# Design review of a minibinder against an ABM domain-containing protein

The target is an ABM domain-containing protein from Pseudomonadota.

Target sequence: MYIAMNRFQVIKGCEDEFEQVWKNRQSRLAELSGFIQFQLLRCDTQESSEITLISSLVLWKSKGDFIQWTKSEQFKDAHKNASERKNLFTGLPEFEGFEVVVSS

Starting binder sequence: SNFYSPREQKYMLLQRLIDDLEEIEQHSKQMPQRTIQDIFAESDRAVEALQHDDDLGVLEMVAILKRMLKDVKEMVANQ

Here is the predicted structure of the unmutated complex.
Amino acid sequence: MYIAMNRFQVIKGCEDEFEQVWKNRQSRLAELSGFIQFQLLRCDTQESSEITLISSLVLWKSKGDFIQWTKSEQFKDAHKNASERKNLFTGLPEFEGFEVVVSS
Amino acid sequence: SNFYSPREQKYMLLQRLIDDLEEIEQHSKQMPQRTIQDIFAESDRAVEALQHDDDLGVLEMVAILKRMLKDVKEMVANQ
Repeated sequence: MYIAMNRFQVIKGCEDEFEQVWKNRQSRLAELSGFIQFQLLRCDTQESSEITLISSLVLWKSKGDFIQWTKSEQFKDAHKNASERKNLFTGLPEFEGFEVVVSS
Repeated sequence: SNFYSPREQKYMLLQRLIDDLEEIEQHSKQMPQRTIQDIFAESDRAVEALQHDDDLGVLEMVAILKRMLKDVKEMVANQ
């Protein structure tokens, strides 16, 4: 199993608006081979007056399934109506991928 | 019948560069070094040009590309 995370520095006060963007985007993930689960995570331990850390988390059966998603029409379609969100967060999001090596 | 919008052009570029980096990751020993370095240079330019884009999906792809580029460069450098 493989976890893909994209971590955003969301401007304080914009969290609900940013999270709303994601509620419309994940609708086509379930069409993709190897998709297991999507979650959007708000960090509860961050101490900043300016930003809140919010991360997407997608669980895939394999890294290969994640890579196929990046090339998919579903990925491109998910962003068709997502316009002009750059004023909700700062900088470039940070991507991290994880192979799951222990699970219970 | 096929004018691509600026947004679609960004996606096509980023998807192609991700494919190119995956090809290097899997087959670098069978690829000319000049081709590898050209892909790295194009990927660096794409990250630089698009890292401030206003489209969330473009930025997600740039973040993925940036991480893959770093990892594949390190892999090639250690061969």

All structures and effects on binding described here are computed, and none has been measured.

## Helices 1 and 3 against the target

The first mutant, Y11Q/A63F, alters binder helices 1 and 3 and is far inferior to the start by the score. In the starting design, binder Y11 rests against target K76, and binder A63 against target P93. The mutant cannot be placed reliably on the target, so its contacts are unknown, and neither mutation can be blamed alone. The start remains the running best.

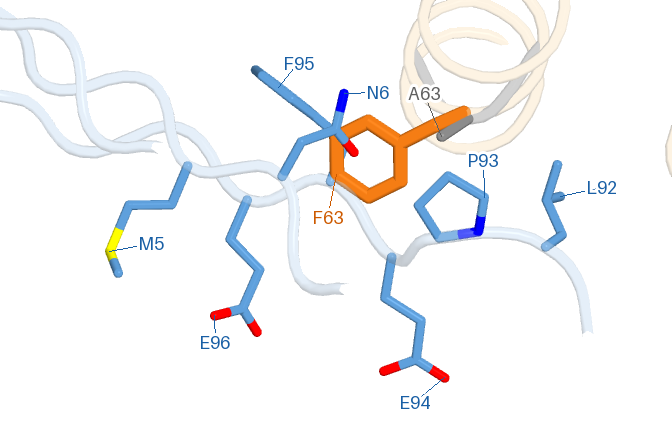
A63F, laid onto the earlier design's pose near target L92, P93 and F95, with the old side chain gray, the new one orange and target residues blue. Throughout, dashed lines are the polar contacts of just the one model drawn; some don't hold up in repeat predictions, and the text doesn't count them.

M61L/I64T changes two residues of helix 3, and predicted affinity rises. Binder L61 keeps the methionine's contact with target F75 and also reaches T70. Binder T64 stays against target F66 but lacks the isoleucine's contact with F95, while binder E60 loses a hydrogen bond to target H79. Branched leucine may fit this helical surface better than flexible methionine, though the two mutations' contributions cannot be separated. Both are carried forward.

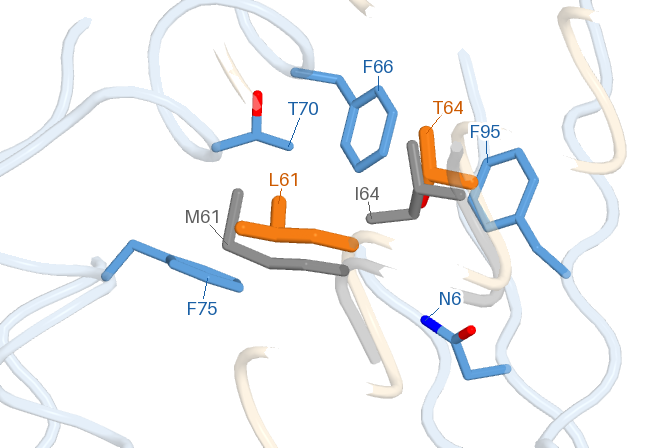
M61L and I64T with target F66, T70, F75 and F95.

E22Y, in helix 1, has a positive predicted effect. Binder E22 forms a salt bridge with target K71 in the starting design, but in the running best it only grazes target I67. The tyrosine lies across target K63, G64 and I67. Glycine leaves room on a helix surface, and a flat ring plausibly covers that space better than a carboxylate can. Y22 joins the running best.

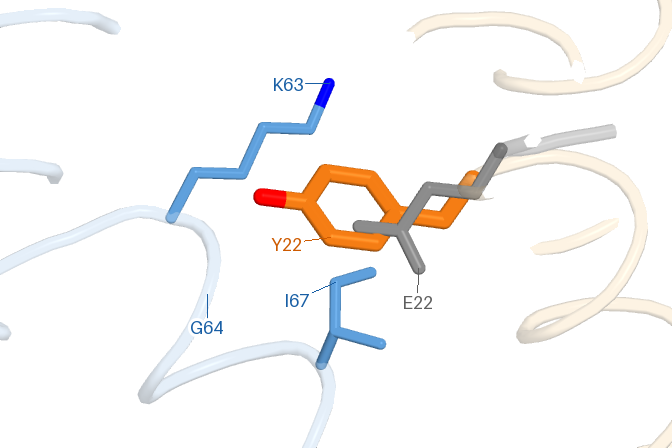
E22Y beside target K63, G64 and I67.

With E25Q, a turn further along helix 1, predicted affinity falls. The salt bridge from binder E25 to target K63 becomes a neutral hydrogen bond. Binder Y22 also loses touch with target G64, although binder R67 gains a hydrogen bond to the backbone of target F95. The negative charge appears to be useful opposite this lysine, and E25 stays.

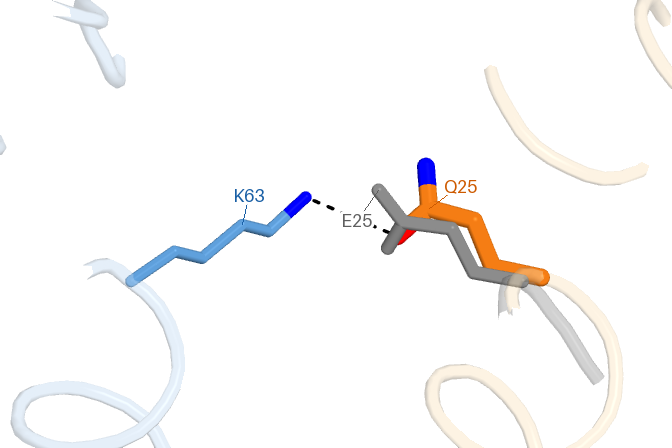
E25Q opposite target K63.

The helix 1 mutant D19P is superior by the score. Binder D19 lies against target K71 and forms a salt bridge with it. Proline gives up the charge pair but touches both K71 and I67. Nearby, binder Q15 gains a hydrogen bond to the backbone of target S72, and binder I18 meets target T70. Proline usually strains a helix, so the likely reading is that its compact nonpolar ring, or a local adjustment around it, improves the fit enough to cover that cost. The running best now carries D19P/E22Y/M61L/I64T.

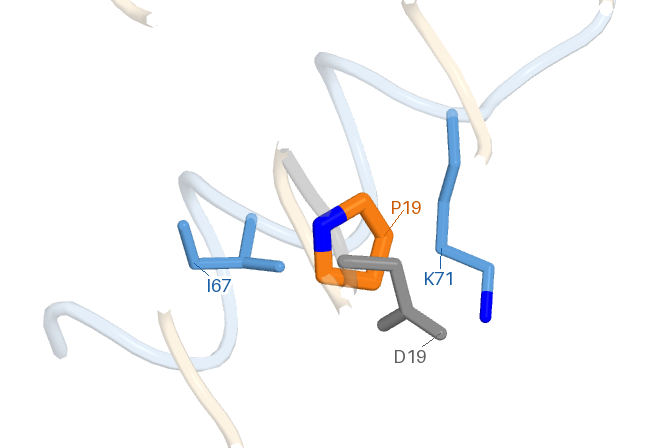
D19P with target I67 and K71.

## Around target F66, K71 and F75

T64Y/R67V, in helix 3, has a large negative predicted effect. In the running best, binder T64 touches target F66 and is back in contact with F95. Tyrosine keeps these and adds I67, while valine at binder position 67 lies against F95 as the arginine does. Binder L59 gains target K86, but helix 1 suffers: I18 parts from target T70, P19 from I67, and Y22 from G64. The bulky tyrosine may push that helix away, although this mutant does not isolate it. Neither mutation is kept.

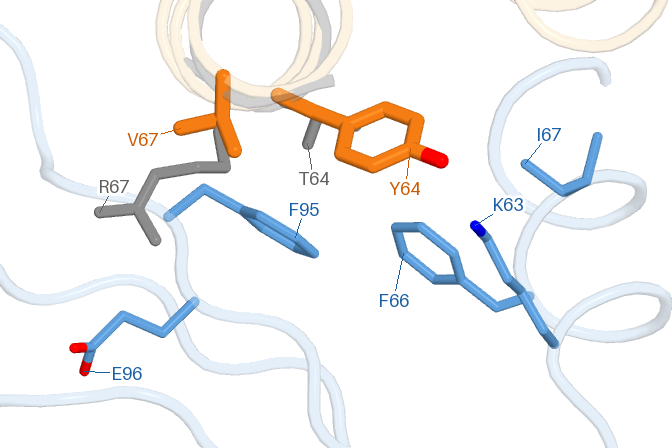
T64Y and R67V among target F66, I67, F95 and E96.

Predicted affinity falls sharply with P19R in helix 1. The arginine still touches target K71 but lacks the proline's contact with I67. The Q15 hydrogen bond to target S72 and the I18 contact with target T70, which both arrive with proline, leave with it. A positive charge beside K71 is probably unfavorable too. Since aspartate is also inferior here, the position seems to favor proline's shape over either charge, and P19 is retained.

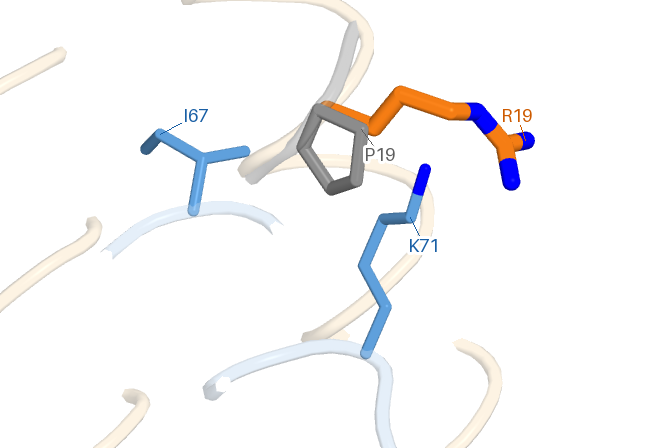
P19R beside target I67 and K71.

L61H, in helix 3, is far inferior by the score and is set aside. Binder L61 sits against target T70 and F75, whereas the histidine mutant yields no dependable model of the complex. A polar ring may be poorly tolerated where leucine supplies a nonpolar surface, but there are no new contacts to test that idea against.

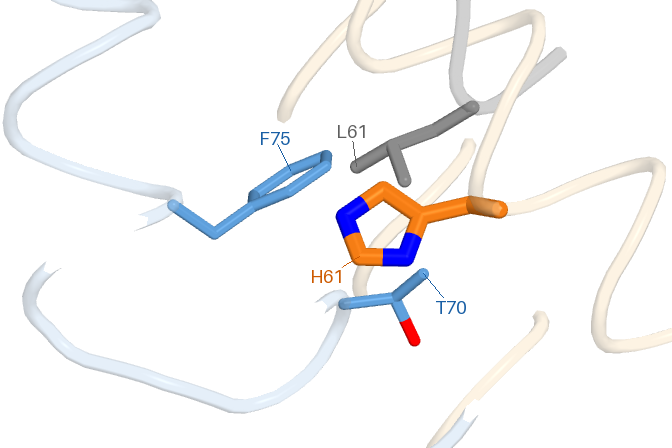
L61H with target T70 and F75.

For Q15W, in helix 1, the predicted effect is negative. Binder Q15 hydrogen bonds to the backbone of target T70 and S72 and leans on K71. Tryptophan keeps the T70 bond and spreads over K71, S72, E73 and K76, but loses the bond to S72. Binder I18 also comes away from target T70, and binder P19 from I67 and K71. The large ring seems to win its surface at its neighbors' expense, and Q15 stays.

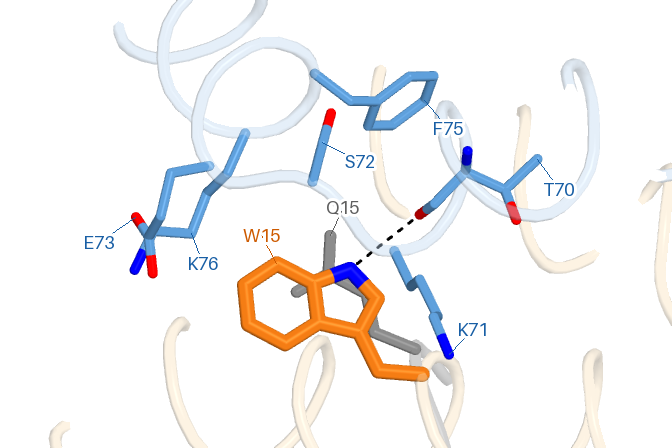
Q15W near target T70, K71, S72, E73 and K76.

## The target's strands and the surface around K76 and H79

R7Q/E60L, spanning helices 1 and 3, leaves predicted affinity about level. Binder R7 hydrogen bonds to the backbone of target K76, while Q7 finds no lasting partner. Binder E60 touches target F8 and forms a salt bridge with R25; leucine loses the bridge and contacts N6, F8, F75 and H79. Elsewhere, binder L56 gains target A82, L59 trades target P93 for K86, R67 forms a salt bridge with target E96, and I18 loses target T70. Gains and losses may cancel, and the running best is unchanged.

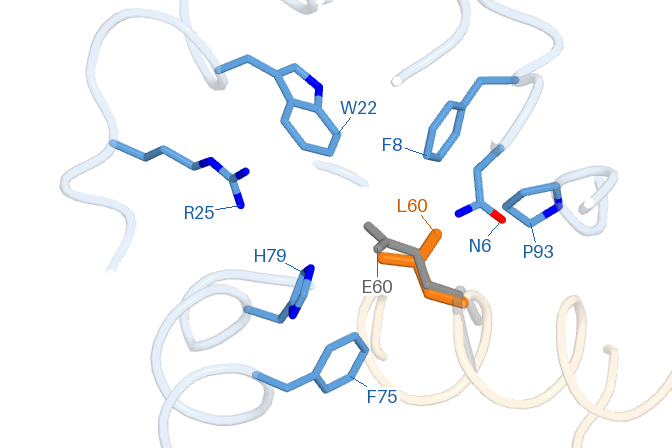
E60L among target N6, F8, R25, F75 and H79.

R67N, in helix 3, is essentially neutral by the score. Both side chains rest on target F95, and asparagine adds a hydrogen bond to its backbone. Such a bond may do little more than replace one to water, and arginine's length and charge seem dispensable here. The running best keeps R67.

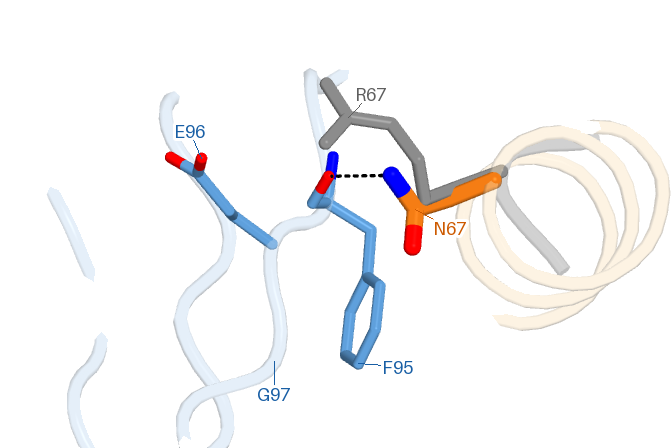
R67N alongside target F95, E96 and G97.

The predicted effect of Y11T, in helix 1, is strongly negative. Binder Y11 lies against target F75 and K76, but threonine only brushes K76. Binder L61 also loses target T70, and new contacts from binder R7 to target H79 and from Q15 to target T70 do not compensate. A short, beta-branched side chain probably cannot span the gap that the ring fills, and it is less suited to a helix. Y11 is retained.

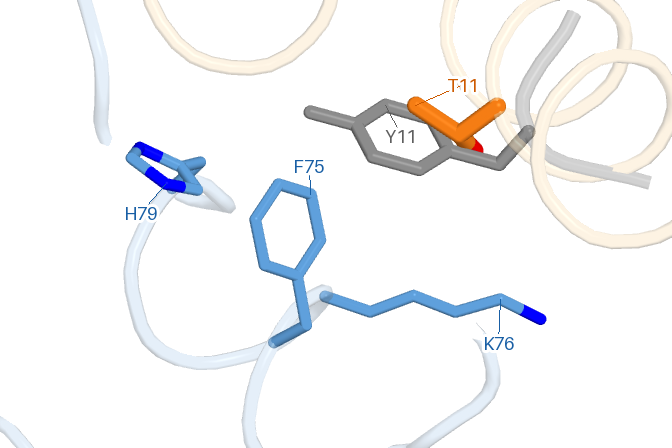
Y11T with target F75, K76 and H79.

Y11V/H52Y pairs a helix 1 mutation with one in the loop before helix 3, and predicted affinity falls steeply. Neither new residue holds a contact with the target, so Y11's packing against F75 and K76 is gone, as is the backbone hydrogen bond between binder H52 and target K86. Binder R7 loses its bond to K76, and L61 again parts from target T70. The resemblance to Y11T suggests that losing the ring matters, though H52Y may contribute. Both mutations are dropped.

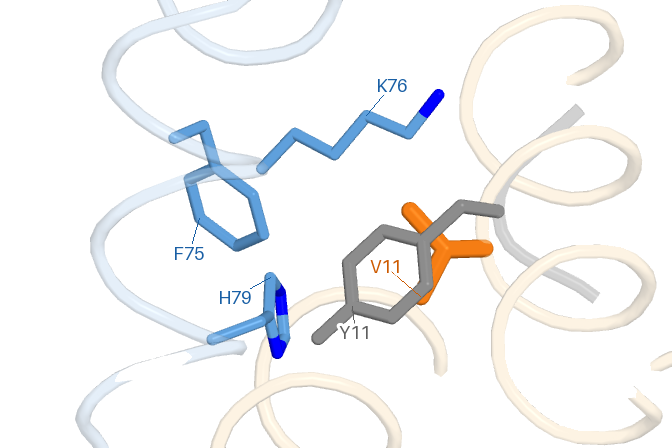
Y11V near target F75, K76 and H79.

G57D, in helix 3, is far inferior by the score. Binder G57 makes only glancing contact with target F75 and H79, while aspartate presses against H79 and forms a salt bridge with R25. The surroundings shift: binder L56 and E60 reach target W22, R7 exchanges its bond to target K76 for contact with H79, and Y11 loses K76. The site may have too little room for a charged side chain, especially so near the binder's own E60. G57 stays.

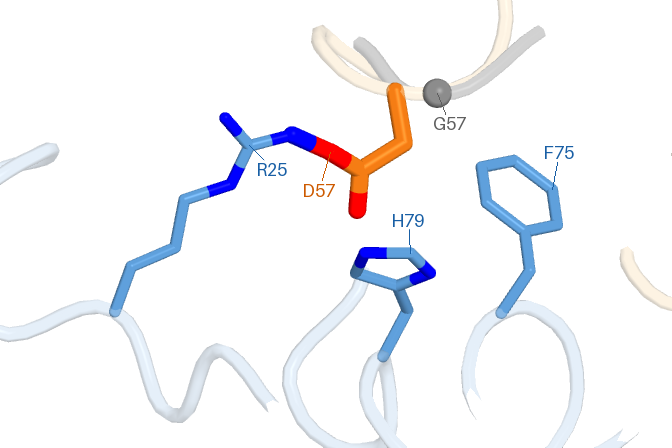
G57D with target R25, F75 and H79.

## Helix 3 along target F8, F89 and P93

With A63W in helix 3, predicted affinity falls by a wide margin. Binder A63 touches only target P93. Tryptophan extends over L92, P93, E94 and F95 and hydrogen bonds to the P93 backbone. Binder L56 gains target A82, but L59 loses target F89 and V62 loses target L92. The added bulk plausibly disturbs how the helix sits against this loop, and the mutation is not kept.

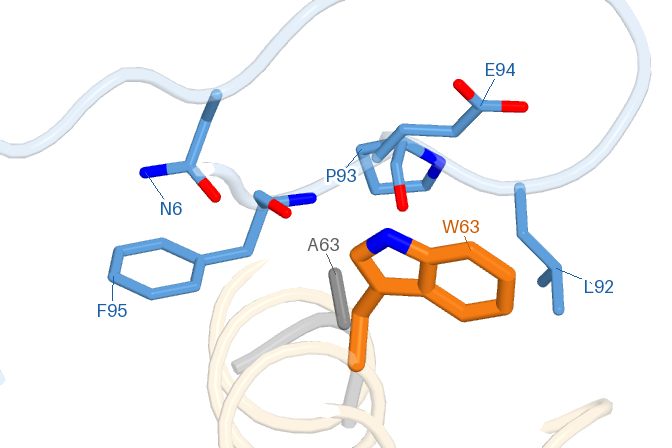
A63W beside target L92, P93, E94 and F95.

H52N/E60L, in the binder's loop and helix 3, has no appreciable predicted effect. N52 only skims target K86, without the backbone hydrogen bond that H52 makes. L60 again exchanges the salt bridge to target R25 for contacts with N6, F75 and H79 while keeping F8, and binder L59 loses target P93. Both mutants containing E60L come out level, which suggests a roughly even trade, although it is not tested alone. The running best stands.

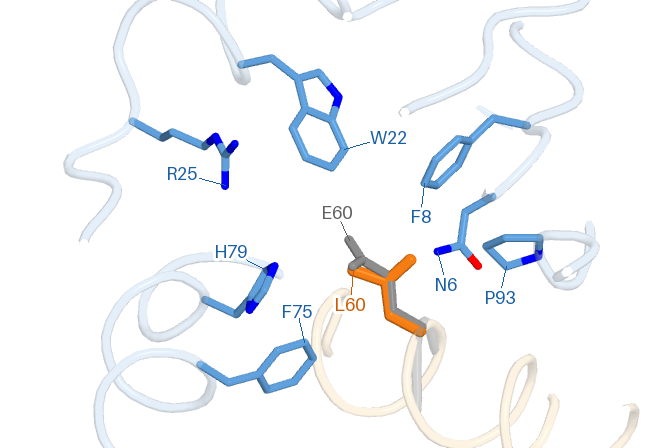
E60L surrounded by target N6, F8, W22, R25, F75 and H79.

L56S, near the start of helix 3, has a large negative predicted effect. Binder L56 nestles among target F8, H79, R85 and F89, and with serine there the binder's placement becomes too uncertain to read contacts from. Leucine probably acts as a hydrophobic anchor that a small polar side chain cannot replace. L56 is retained.

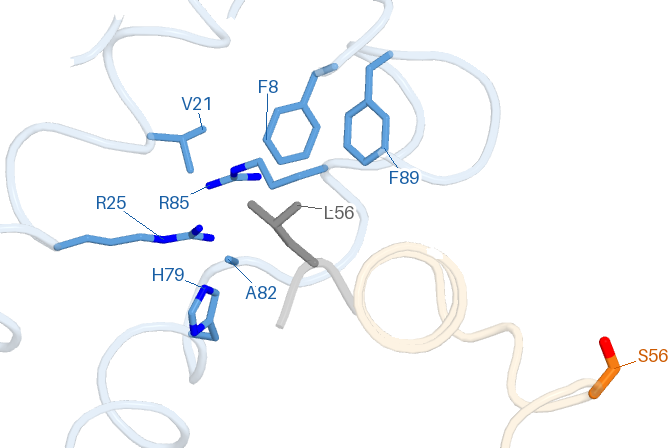
L56S, laid onto the earlier design's pose, with target F8, H79, R85 and F89.

By the score, the helix 3 mutant A63Q is far inferior. Glutamine touches target P93 just as alanine does, but binder L59 and V62 both lose target L92, with L59 picking up K86. Polar glutamine and aromatic tryptophan thus both disrupt neighboring contacts, which points to size as the likely problem. The outcome of Y11Q/A63F is consistent with this, and A63 stays.

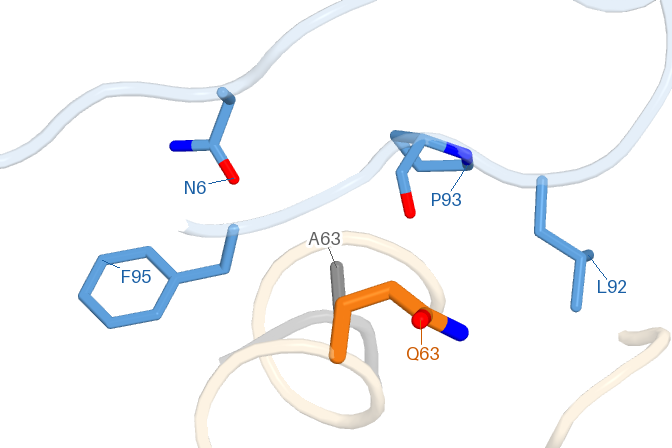
A63Q near target L92, P93 and F95.

## The interface as a whole

The best design overall carries D19P/E22Y/M61L/I64T. It is far superior to the start by the score, and its interface is predicted with confidence.

Final binder sequence: SNFYSPREQKYMLLQRLIPDLYEIEQHSKQMPQRTIQDIFAESDRAVEALQHDDDLGVLELVATLKRMLKDVKEMVANQ

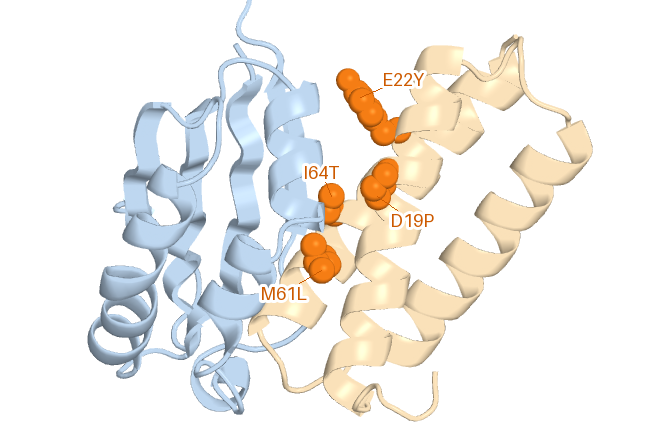
The whole final complex, with the target pale blue, the binder pale orange and the side chains that differ from the start shown as orange spheres.

On binder helix 1, the predictions favor a close fit along the target surface from K63 to K76. That means a tyrosine ring at position 11 against target F75 and K76, and a glutamine at 15 bonding to the backbone of T70 and S72. It also means a compact proline at 19 against I67 and K71, a tyrosine at 22 over G64, and a negative charge at 25 opposite K63.

On helix 3, they favor leucine at 56 among target F8, H79 and F89, and leucine at 61 against T70 and F75, the latter adopted together with threonine at 64. Positions 57 and 63 are best kept very small, with nonpolar L59 and V62 seated on the target loop around L92. Positions 60 and 67 appear more tolerant, accepting leucine and asparagine respectively with little predicted change.

The predictions argue against short side chains at binder position 11, polar ones at 56 or 61, charge at 19 or 57, and added bulk at 15, 63 and possibly 64. A new residue that touches more of the target often costs its neighbors their contacts, so the favored side chains are those that fit while leaving both helices in place.